Student: The target is a DUF6894 domain-containing protein from Nitrobacteraceae: MQKFFFDMKDGVPHRDKVGIEFKTQSEAIDYCKEIVRHFRDESLRDDQDLEISVVNALGREVHRQFVHRQNDDGD

The starting nanobody, numbered sequentially along its chain, is: DVQLVESGGGLVQPGGSLRLSCVASGFIIEIYVTGWVRQAPGKGLEWVSEIKIGGNTNYADSVKGRFAISRDNAKNTLYLQMNRLKPEDTAVYYCARGNGSSLRNFYAGQGTQVTVSS

Predicted structure:
Amino acid sequence: MQKFFFDMKDGVPHRDKVGIEFKTQSEAIDYCKEIVRHFRDESLRDDQDLEISVVNALGREVHRQFVHRQNDDGD
Amino acid sequence: DVQLVESGGGLVQPGGSLRLSCVASGFIIEIYVTGWVRQAPGKGLEWVSEIKIGGNTNYADSVKGRFAISRDNAKNTLYLQMNRLKPEDTAVYYCARGNGSSLRNFYAGQGTQVTVSS
């Protein structure tokens, strides 16, 4: 089990001091994608700059994703 | 610091209503499974309600149709609206945060007393 933290930024950083345990980093990233999907589907926190950062127990960011904004993947 | 601070309890007559609040610090409530558990005098903990990351809500059969759980993103606050209260709803109510995808293992605040009595 590895612990991952889910920080949010909407102009002001909101740090996750709790964290969630997962068997793998891939599962933690999937949880982040579920958060983003939920916010988009319910139109919650609709700031276009809202971003979620997945941070491991060593303090390293392993994934980040805009909630309401898409990038051009590979382009 | 990580904290959960419950408020809004009190003494109310049967049939009355109360709204409980829980202010969370150190985490963002809508990305965790959160909810309410209660403990009646001389009894164990009873699960009352939960709200999941997807917004899905679940209730114990004893409170369905009378209680409603909700969140306020701007205030990082969880609510429990309790309507048509009965003497058997008398308990200390605890705001709870799960350690994963459920409230099976949870962290809770200090609680707020609800007393339903004529």
């Amino acid at each position: 089990m590895q612990k991952f933290f889910f920080d949010m930024k909407d102009g002001v950083p909101h740090r996750d001091k709790v964290g969630i345990e997962f068997k793998t980093q891939s599962e933690a990233i999937d949880y982040c994608k579920e958060i983003v999907r939920h916010f988009r589907d319910e139109s919650l926190r609709d700031d276009q700059d809202l971003e979620i950062s997945v941070v491991n127990a060593l303090g390293r960011e392993v994934h980040r994703q805009f909630v309401h904004r898409q990038n051009d993947d590979g382009d | 610091d990580v904290q959960l601070v419950e408020s809004g309890g009190g003494l109310v007559q049967p049939g009355g209503s109360l709204r409980l609040s829980c202010v969370a610090s150190g985490f963002i409530i809508e990305i965790y499974v959160t909810g309410w558990v209660r403990q009646a005098p001389g009894k164990g903990l009873e699960w009352v309600s939960e709200i999941k990351i997807g917004g899905n809500t679940n209730y114990a059969d004893s409170v369905k149709g009378r209680f409603a759980i909700s969140r306020d993103n701007a205030k990082n606050t969880l609510y429990l609206q309790m309507n048509r209260l009965k003497p058997e709803d008398t308990a200390v109510y605890y705001c709870a945060r799960g350690n994963g995808s459920s409230l099976r293992n949870f962290y809770a605040g200090q609680g707020t007393q609800v007393t339903v009595s004529s």

Tutor: All the structures and binding effects here come from computation, not measurement.

Student: The first candidate has G26Q in CDR1. Its parent, the starting design, has no reliable pose to show what G26 touches. Where does it land relative to that parent?

Tutor: Above it in predicted binding, so it becomes the parent. Q26 rests against target K17, and their backbones form a hydrogen bond. Glycine could make that bond too, so the gain may come from side-chain packing or a less flexible loop.

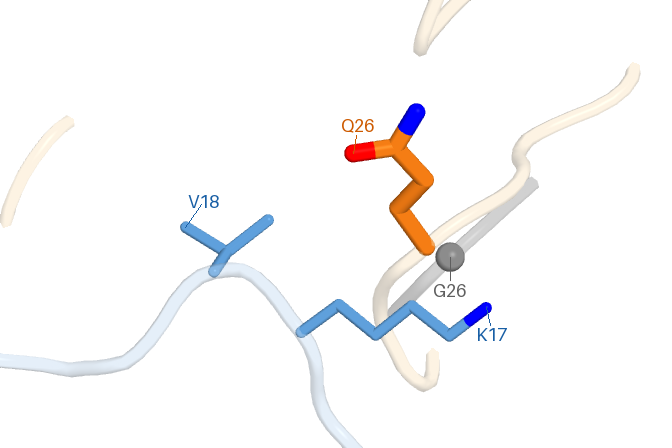
G26Q is shown with the old side chain gray, the new one orange, and target K17 and V18 blue. Each close-up shows one of several predicted models, with close polar atoms joined by dashes; some don't hold up in repeat predictions, and the text doesn't count them.

Student: Next, Q26G joins Y32F in CDR1 and I53L and G54S in CDR2. Binder Y32 hydrogen-bonds to target D16 and the G19 backbone, I53 meets target Y31 and I35, and G54 grazes target H38. Does this candidate retain less affinity?

Tutor: Yes, far less is predicted, and no reliable pose emerges. Restoring glycine and removing tyrosine's hydroxyl are plausible causes, but the four mutations cannot be separated here.

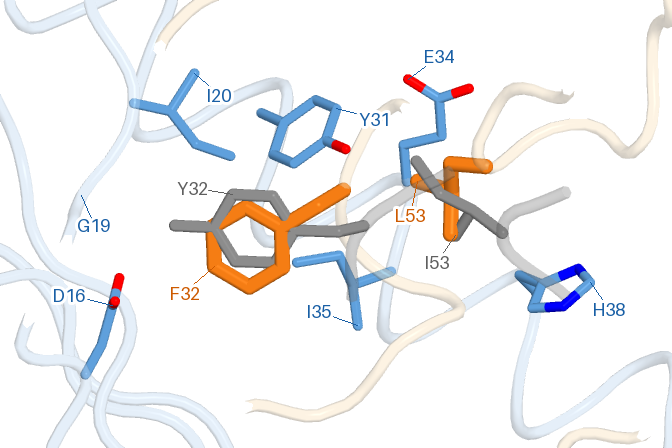
Y32F and I53L are shown with target D16, G19, Y31 and I35.

Student: Besides its hydrogen bonds, binder Y32 lies against target D16, V18, G19 and I20. Does Y32L alone compromise binding?

Tutor: Yes, predicted binding falls, and the nanobody's placement becomes uncertain. Leucine is hydrophobic, but it probably cannot replace a ring that both covers this loop and holds a hydroxyl within bonding reach.

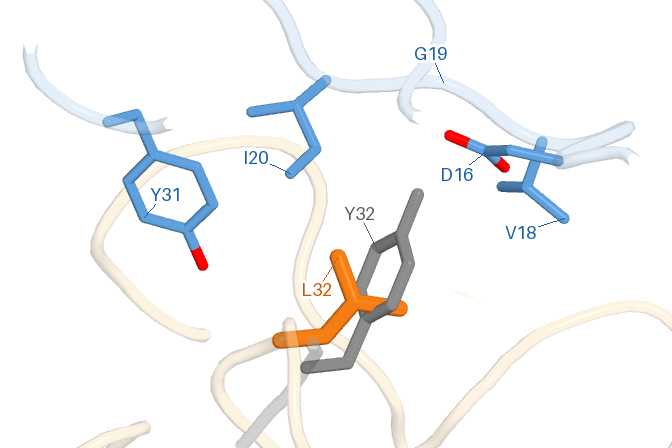
Y32L is shown with target D16, V18, G19 and I20.

Student: In CDR1, E30 touches target F39 and forms a salt bridge with target R45. Would E30W, together with G54K beside target H38, leave binding unaffected?

Tutor: No, binding is expected to drop, and the model settles on no clear pose. Tryptophan cannot form the salt bridge, while lysine adds length and positive charge beside the target helix. Either could contribute.

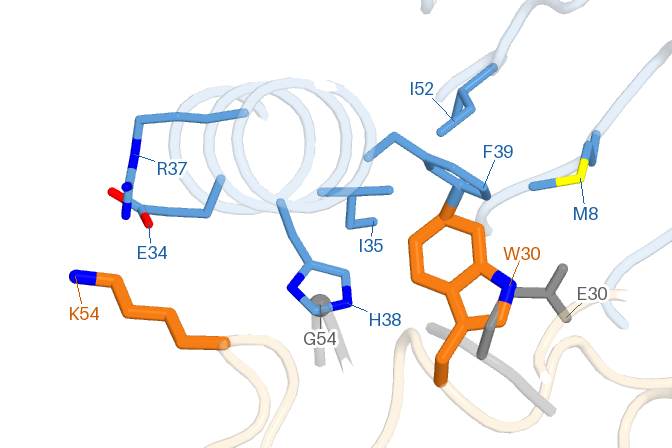
E30W and G54K are shown with target E34, R37, H38 and F39.

Student: Suppose only G54, with its faint contact to target H38, changes. Would G54R bind more weakly than the parent, or more strongly?

Tutor: More weakly, the prediction says. There is no dependable pose to explain why, though a long, positive side chain may fit poorly here.

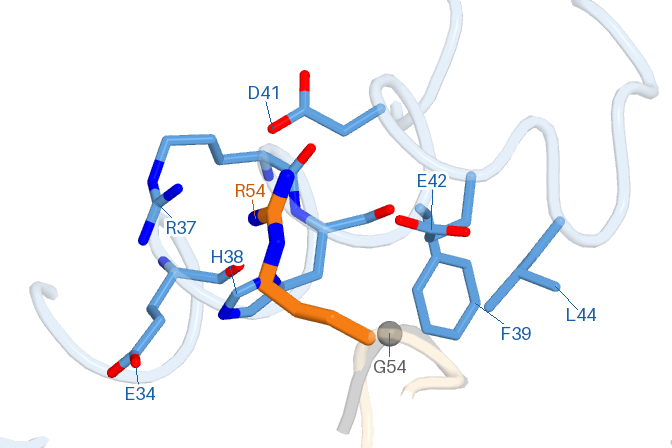
G54R is laid onto the parent's pose, with target E34, R37 and H38.

Student: Now I28N, E30Q, I31V and I53F come together. In CDR1, I28 touches target M8, while I31 contacts target F6, M8 and I35 and hydrogen-bonds through its backbone to target Y31. E30 pairs with target R45, and I53 leans on the helix. Where does this candidate land?

Tutor: Far below the parent in predicted binding, without a convincing pose. Reshaping three hydrophobic contacts while removing a charge probably disturbs too much, but no single mutation can be blamed.

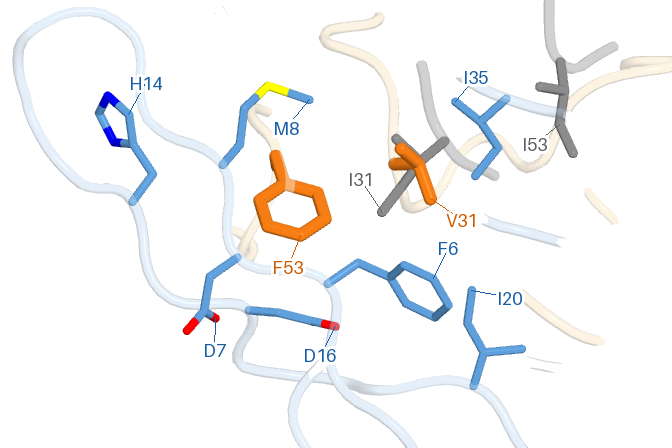
I31V and I53F are shown with target F6, M8, I20 and I35.

Student: N56 in CDR2 makes no lasting contact with the target. Does the N56G candidate retain less affinity?

Tutor: No, its predicted affinity is about the same. Glycine makes no lasting contact either, which suggests this side chain contributes little. The parent still carries only G26Q.

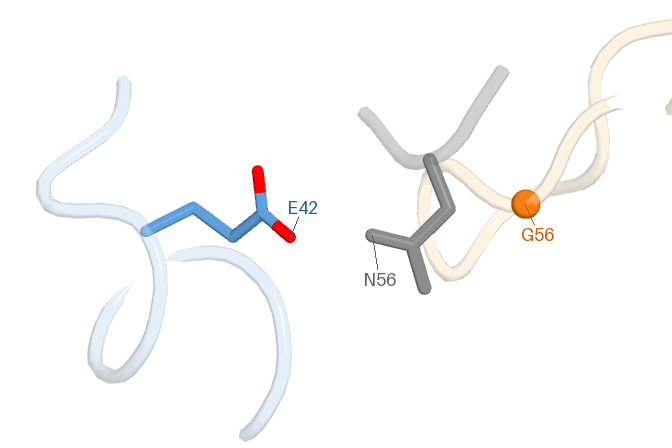
N56G is shown with target E42.

Student: Binder I53 sits against target Y31 and I35. Does I53L on its own compromise binding?

Tutor: No, it is a predicted improvement and is carried forward. L53 keeps those contacts and reaches target E34 and H38. Leucine branches farther from the backbone, which may fit the helix better. Elsewhere, binder N99 gains a backbone hydrogen bond with target E21, while binder N73 loses one to target R45. The earlier combination containing I53L therefore hid a useful mutation.

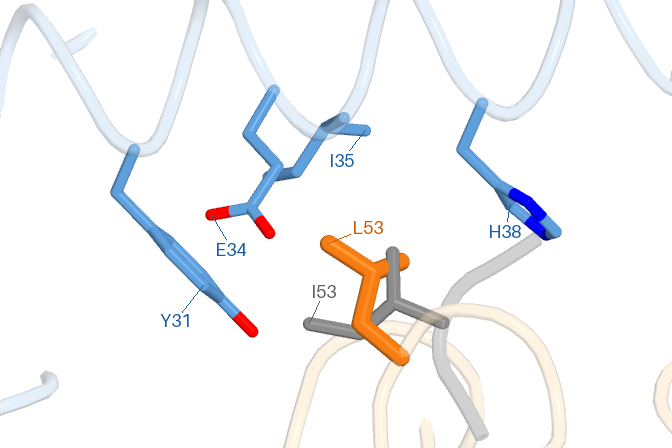
I53L is shown with target Y31, E34, I35 and H38.

Student: Binder E30 still touches target F39 and pairs with target R45. Is it true that E30D would leave binding unaffected?

Tutor: No, computed binding drops sharply. D30 keeps the F39 contact but loses the salt bridge, and the bond from binder N99 to target E21 also goes. Aspartate has the same charge but is one carbon shorter, so reach probably matters.

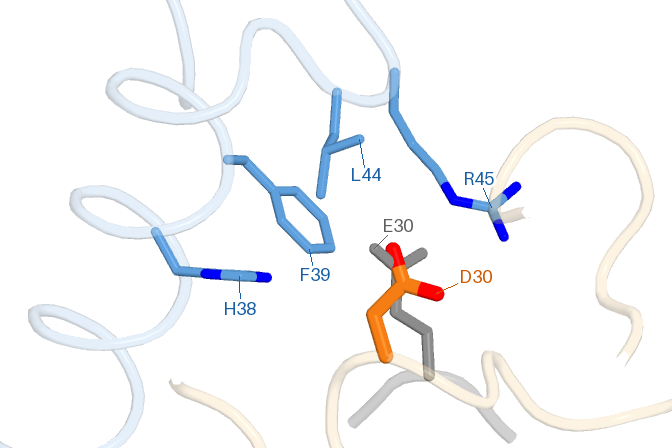
E30D is shown with target H38, F39 and R45.

Student: Binder Q26 contacts target K17, and L53 spans target Y31, E34, I35 and H38. Would Q26F with L53M bind more weakly or more strongly?

Tutor: More strongly, by prediction, making this the new parent. Both positions keep their partners, while binder E30 gains contact with target H38 and binder I31 with target F39. Phenylalanine may suit lysine's hydrocarbon stem, and flexible methionine may let the helix settle closer, but neither is tested alone.

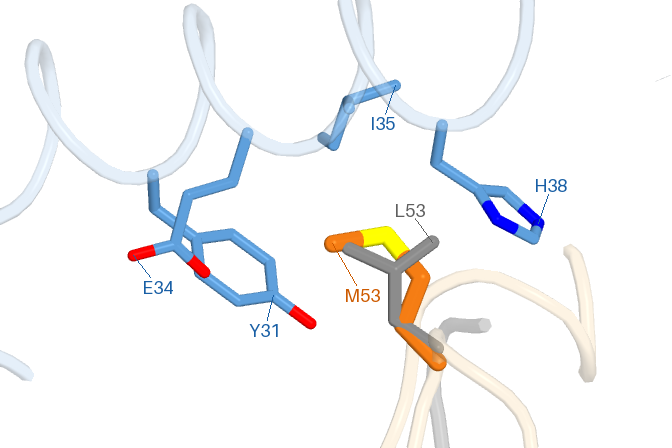
L53M is shown with target Y31, E34, I35 and H38.

Student: Next are F26R, I28Q, E30Y and M53Q. On the target, the old residues respectively touch K17; M8 and H14; H38, F39 and R45; and the helix from Y31 to H38. Where does this candidate land?

Tutor: Far below the parent in the predictions. R26 and Q28 keep their partners. Y30 lies against target M8, I35 and F39 but lacks the salt bridge to R45 and hydrogen bond to H38, while Q53 loses target E34 and H38. Those losses, with others elsewhere, may together explain the drop.

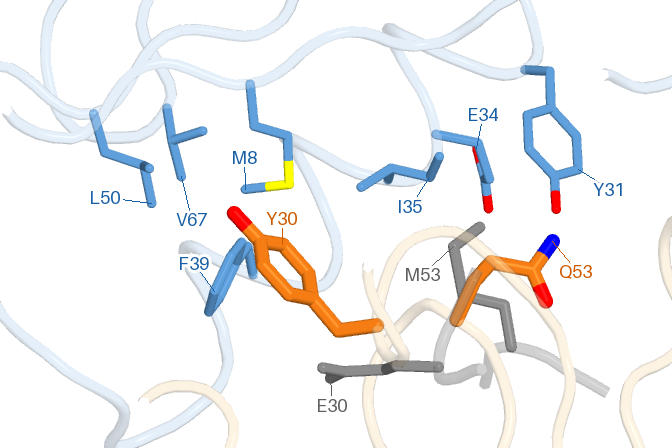
E30Y and M53Q are shown with target M8, Y31, I35 and F39.

Student: Binder G100 only brushes target I20 and E21. Does the G100R candidate retain less affinity than the parent?

Tutor: Yes, far less in the model, which finds no trustworthy pose. Arginine's charge may be unwelcome near the largely hydrophobic surface around target I20.

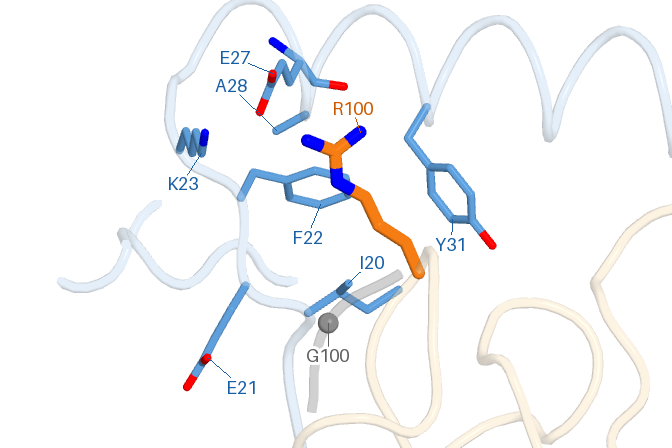
G100R is laid onto the parent's pose, with target I20, E21, F22 and Y31.

Student: Does G100R compromise binding when paired with M53L, which replaces the methionine lying along the target helix?

Tutor: Yes, severely, according to the prediction. L53 keeps the helix contacts, and R100 reaches target I20, F22 and Y31. However, binder E30 loses target H38, and binder I31 loses target M8. Arginine is the likelier cause, since it also does badly alone.

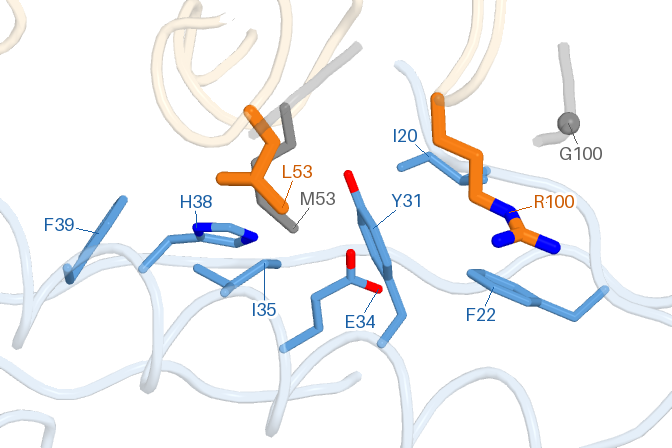
M53L and G100R are shown with target I20, F22, Y31, I35 and H38.

Student: Binder Y32 still covers the target loop and hydrogen-bonds to its D16 and G19. Would Y32N leave binding unaffected?

Tutor: No, a large drop is predicted. N32 merely skims target I20 and Y31, and binder I31 loses target F6 and M8. A new hydrogen bond from binder N99 to target E21 does not compensate. Asparagine is polar but seems too short, and tyrosine may also help position its neighbor.

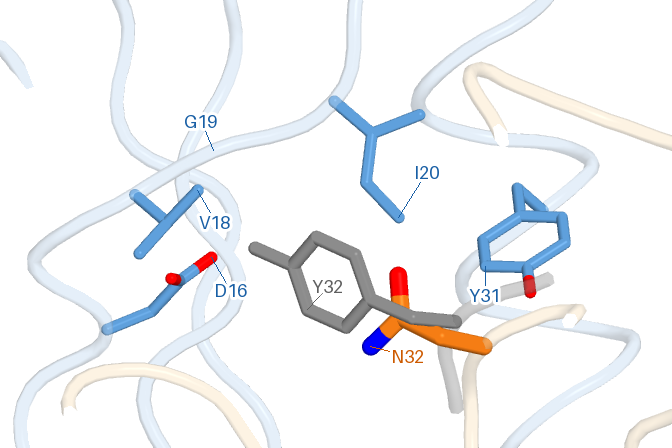
Y32N is shown with target D16, G19, I20 and Y31.

Student: Binder F26 rests on target K17, and I31 nestles among target F6, M8, I35 and F39. Would F26D with I31Y bind more weakly or more strongly?

Tutor: Much more weakly, the model suggests, with no well-defined pose. Tyrosine may be too bulky for that hydrophobic patch, and aspartate offers less packing surface than phenylalanine. Their separate effects are unknown.

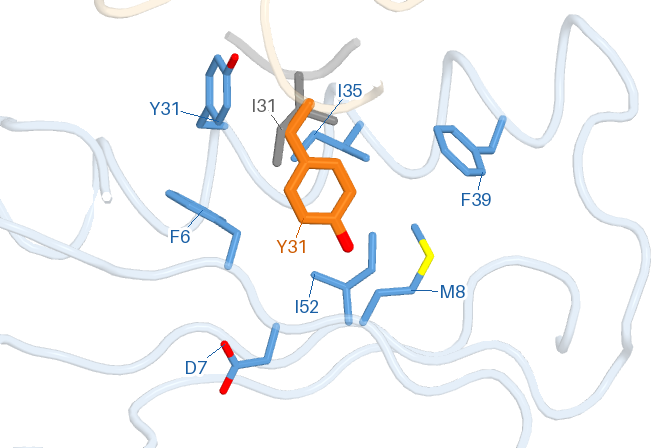
I31Y is shown with target F6, M8, I35 and F39.

Student: Consider F26Y, Y32L, N99A and G100Y. In the parent, F26 and Y32 hold the target loop, N99 bonds backbone to backbone with target E21, and G100 grazes target I20 and E21. Where does this candidate land?

Tutor: Far below the parent in computed binding. Y26 keeps target K17, but L32 retains only target I20, and neither A99 nor Y100 makes a stable contact. Binder Y107 gains target V18, while binder I31 loses target F6. Y32L probably contributes, given its earlier result alone.

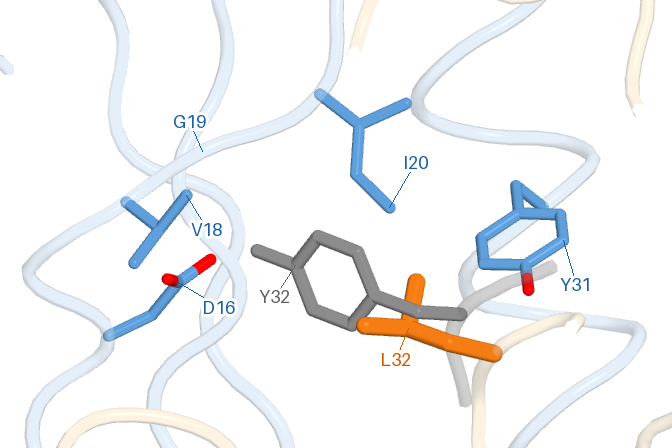
Y32L is shown with target D16, V18, G19 and I20.

Student: Now take F27M, M53L, G54H and G100H. F27 in CDR1 touches target V18, M53 lies along the helix, and both glycines make only glancing contacts. Does this candidate retain less affinity?

Tutor: No, it is predicted to hold more, and it becomes the parent. M27 keeps target V18, and L53 adds a backbone hydrogen bond to target H38. H54 hydrogen-bonds to target E34 and rests on H38, while H100 meets target I20, F22 and Y31. These gains may outweigh binder I31 losing target M8 and F39, and binder N99 losing its bond to target E21. No one mutation can take the credit.

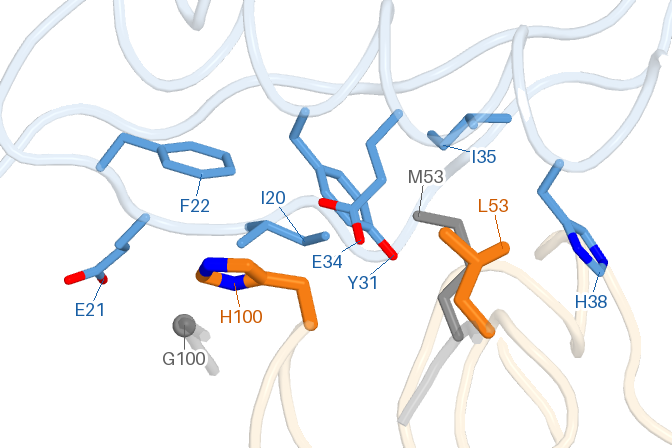
M53L and G100H are shown with target I20, F22, Y31, E34 and H38.

Student: With binder H100 against target I20, F22 and Y31, does H100R compromise binding?

Tutor: Yes, predicted binding falls steeply. R100 touches the same residues, so its contacts alone do not explain this. Binder E30 loses its hydrogen bond to target H38, yet other changes look favorable, including a salt bridge from binder D1 to target K17. Perhaps placing arginine's charge against this hydrophobic patch is costly.

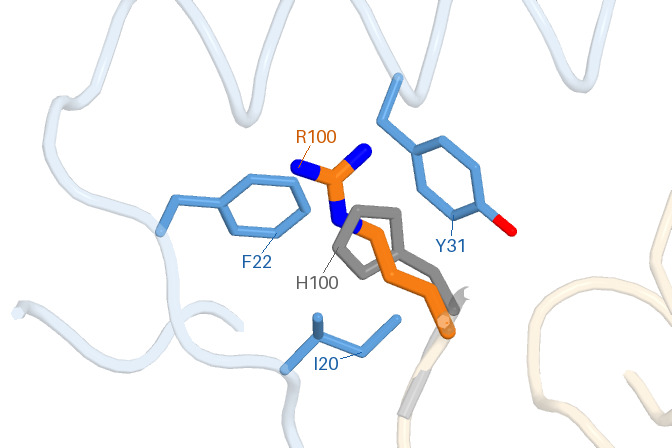
H100R is shown with target I20, F22 and Y31.

Student: Which candidate is best overall?

Tutor: The one carrying G26F, F27M, I53L, G54H and G100H relative to the start. It has a confidently modelled interface and far better predicted binding than the starting design: DVQLVESGGGLVQPGGSLRLSCVASFMIIEIYVTGWVRQAPGKGLEWVSEIKLHGNTNYADSVKGRFAISRDNAKNTLYLQMNRLKPEDTAVYYCARGNHSSLRNFYAGQGTQVTVSS

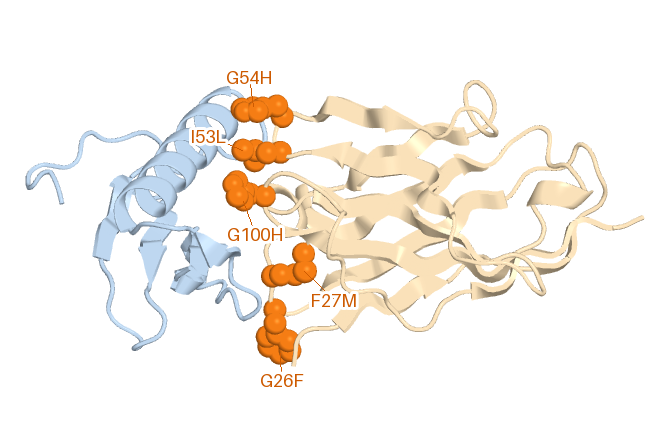
The final complex shows the target in pale blue and the binder in pale orange, with side chains that differ from the start as orange spheres.

Student: What does this target want from a binder?

Tutor: The predictions favor a CDR1 that combines hydrophobic packing with well-placed polar groups. That means tyrosine at 32 to cover and hydrogen-bond to the target's D16 loop, and glutamate at 30 to reach target R45. Glutamine or phenylalanine at 26 suits target K17. The best candidate also has methionine at 27 against target V18, and isoleucines at 28 and 31 covering target F6, M8 and I35, though these positions change only in combinations.

Along the target helix, they favor leucine or methionine at binder position 53. Histidines fit at 54, beside target E34 and H38, and at 100, against target I20, F22 and Y31, although their individual value is unresolved. The predictions argue against shortening binder E30, replacing Y32 with a smaller side chain, or putting arginine at 54 or 100.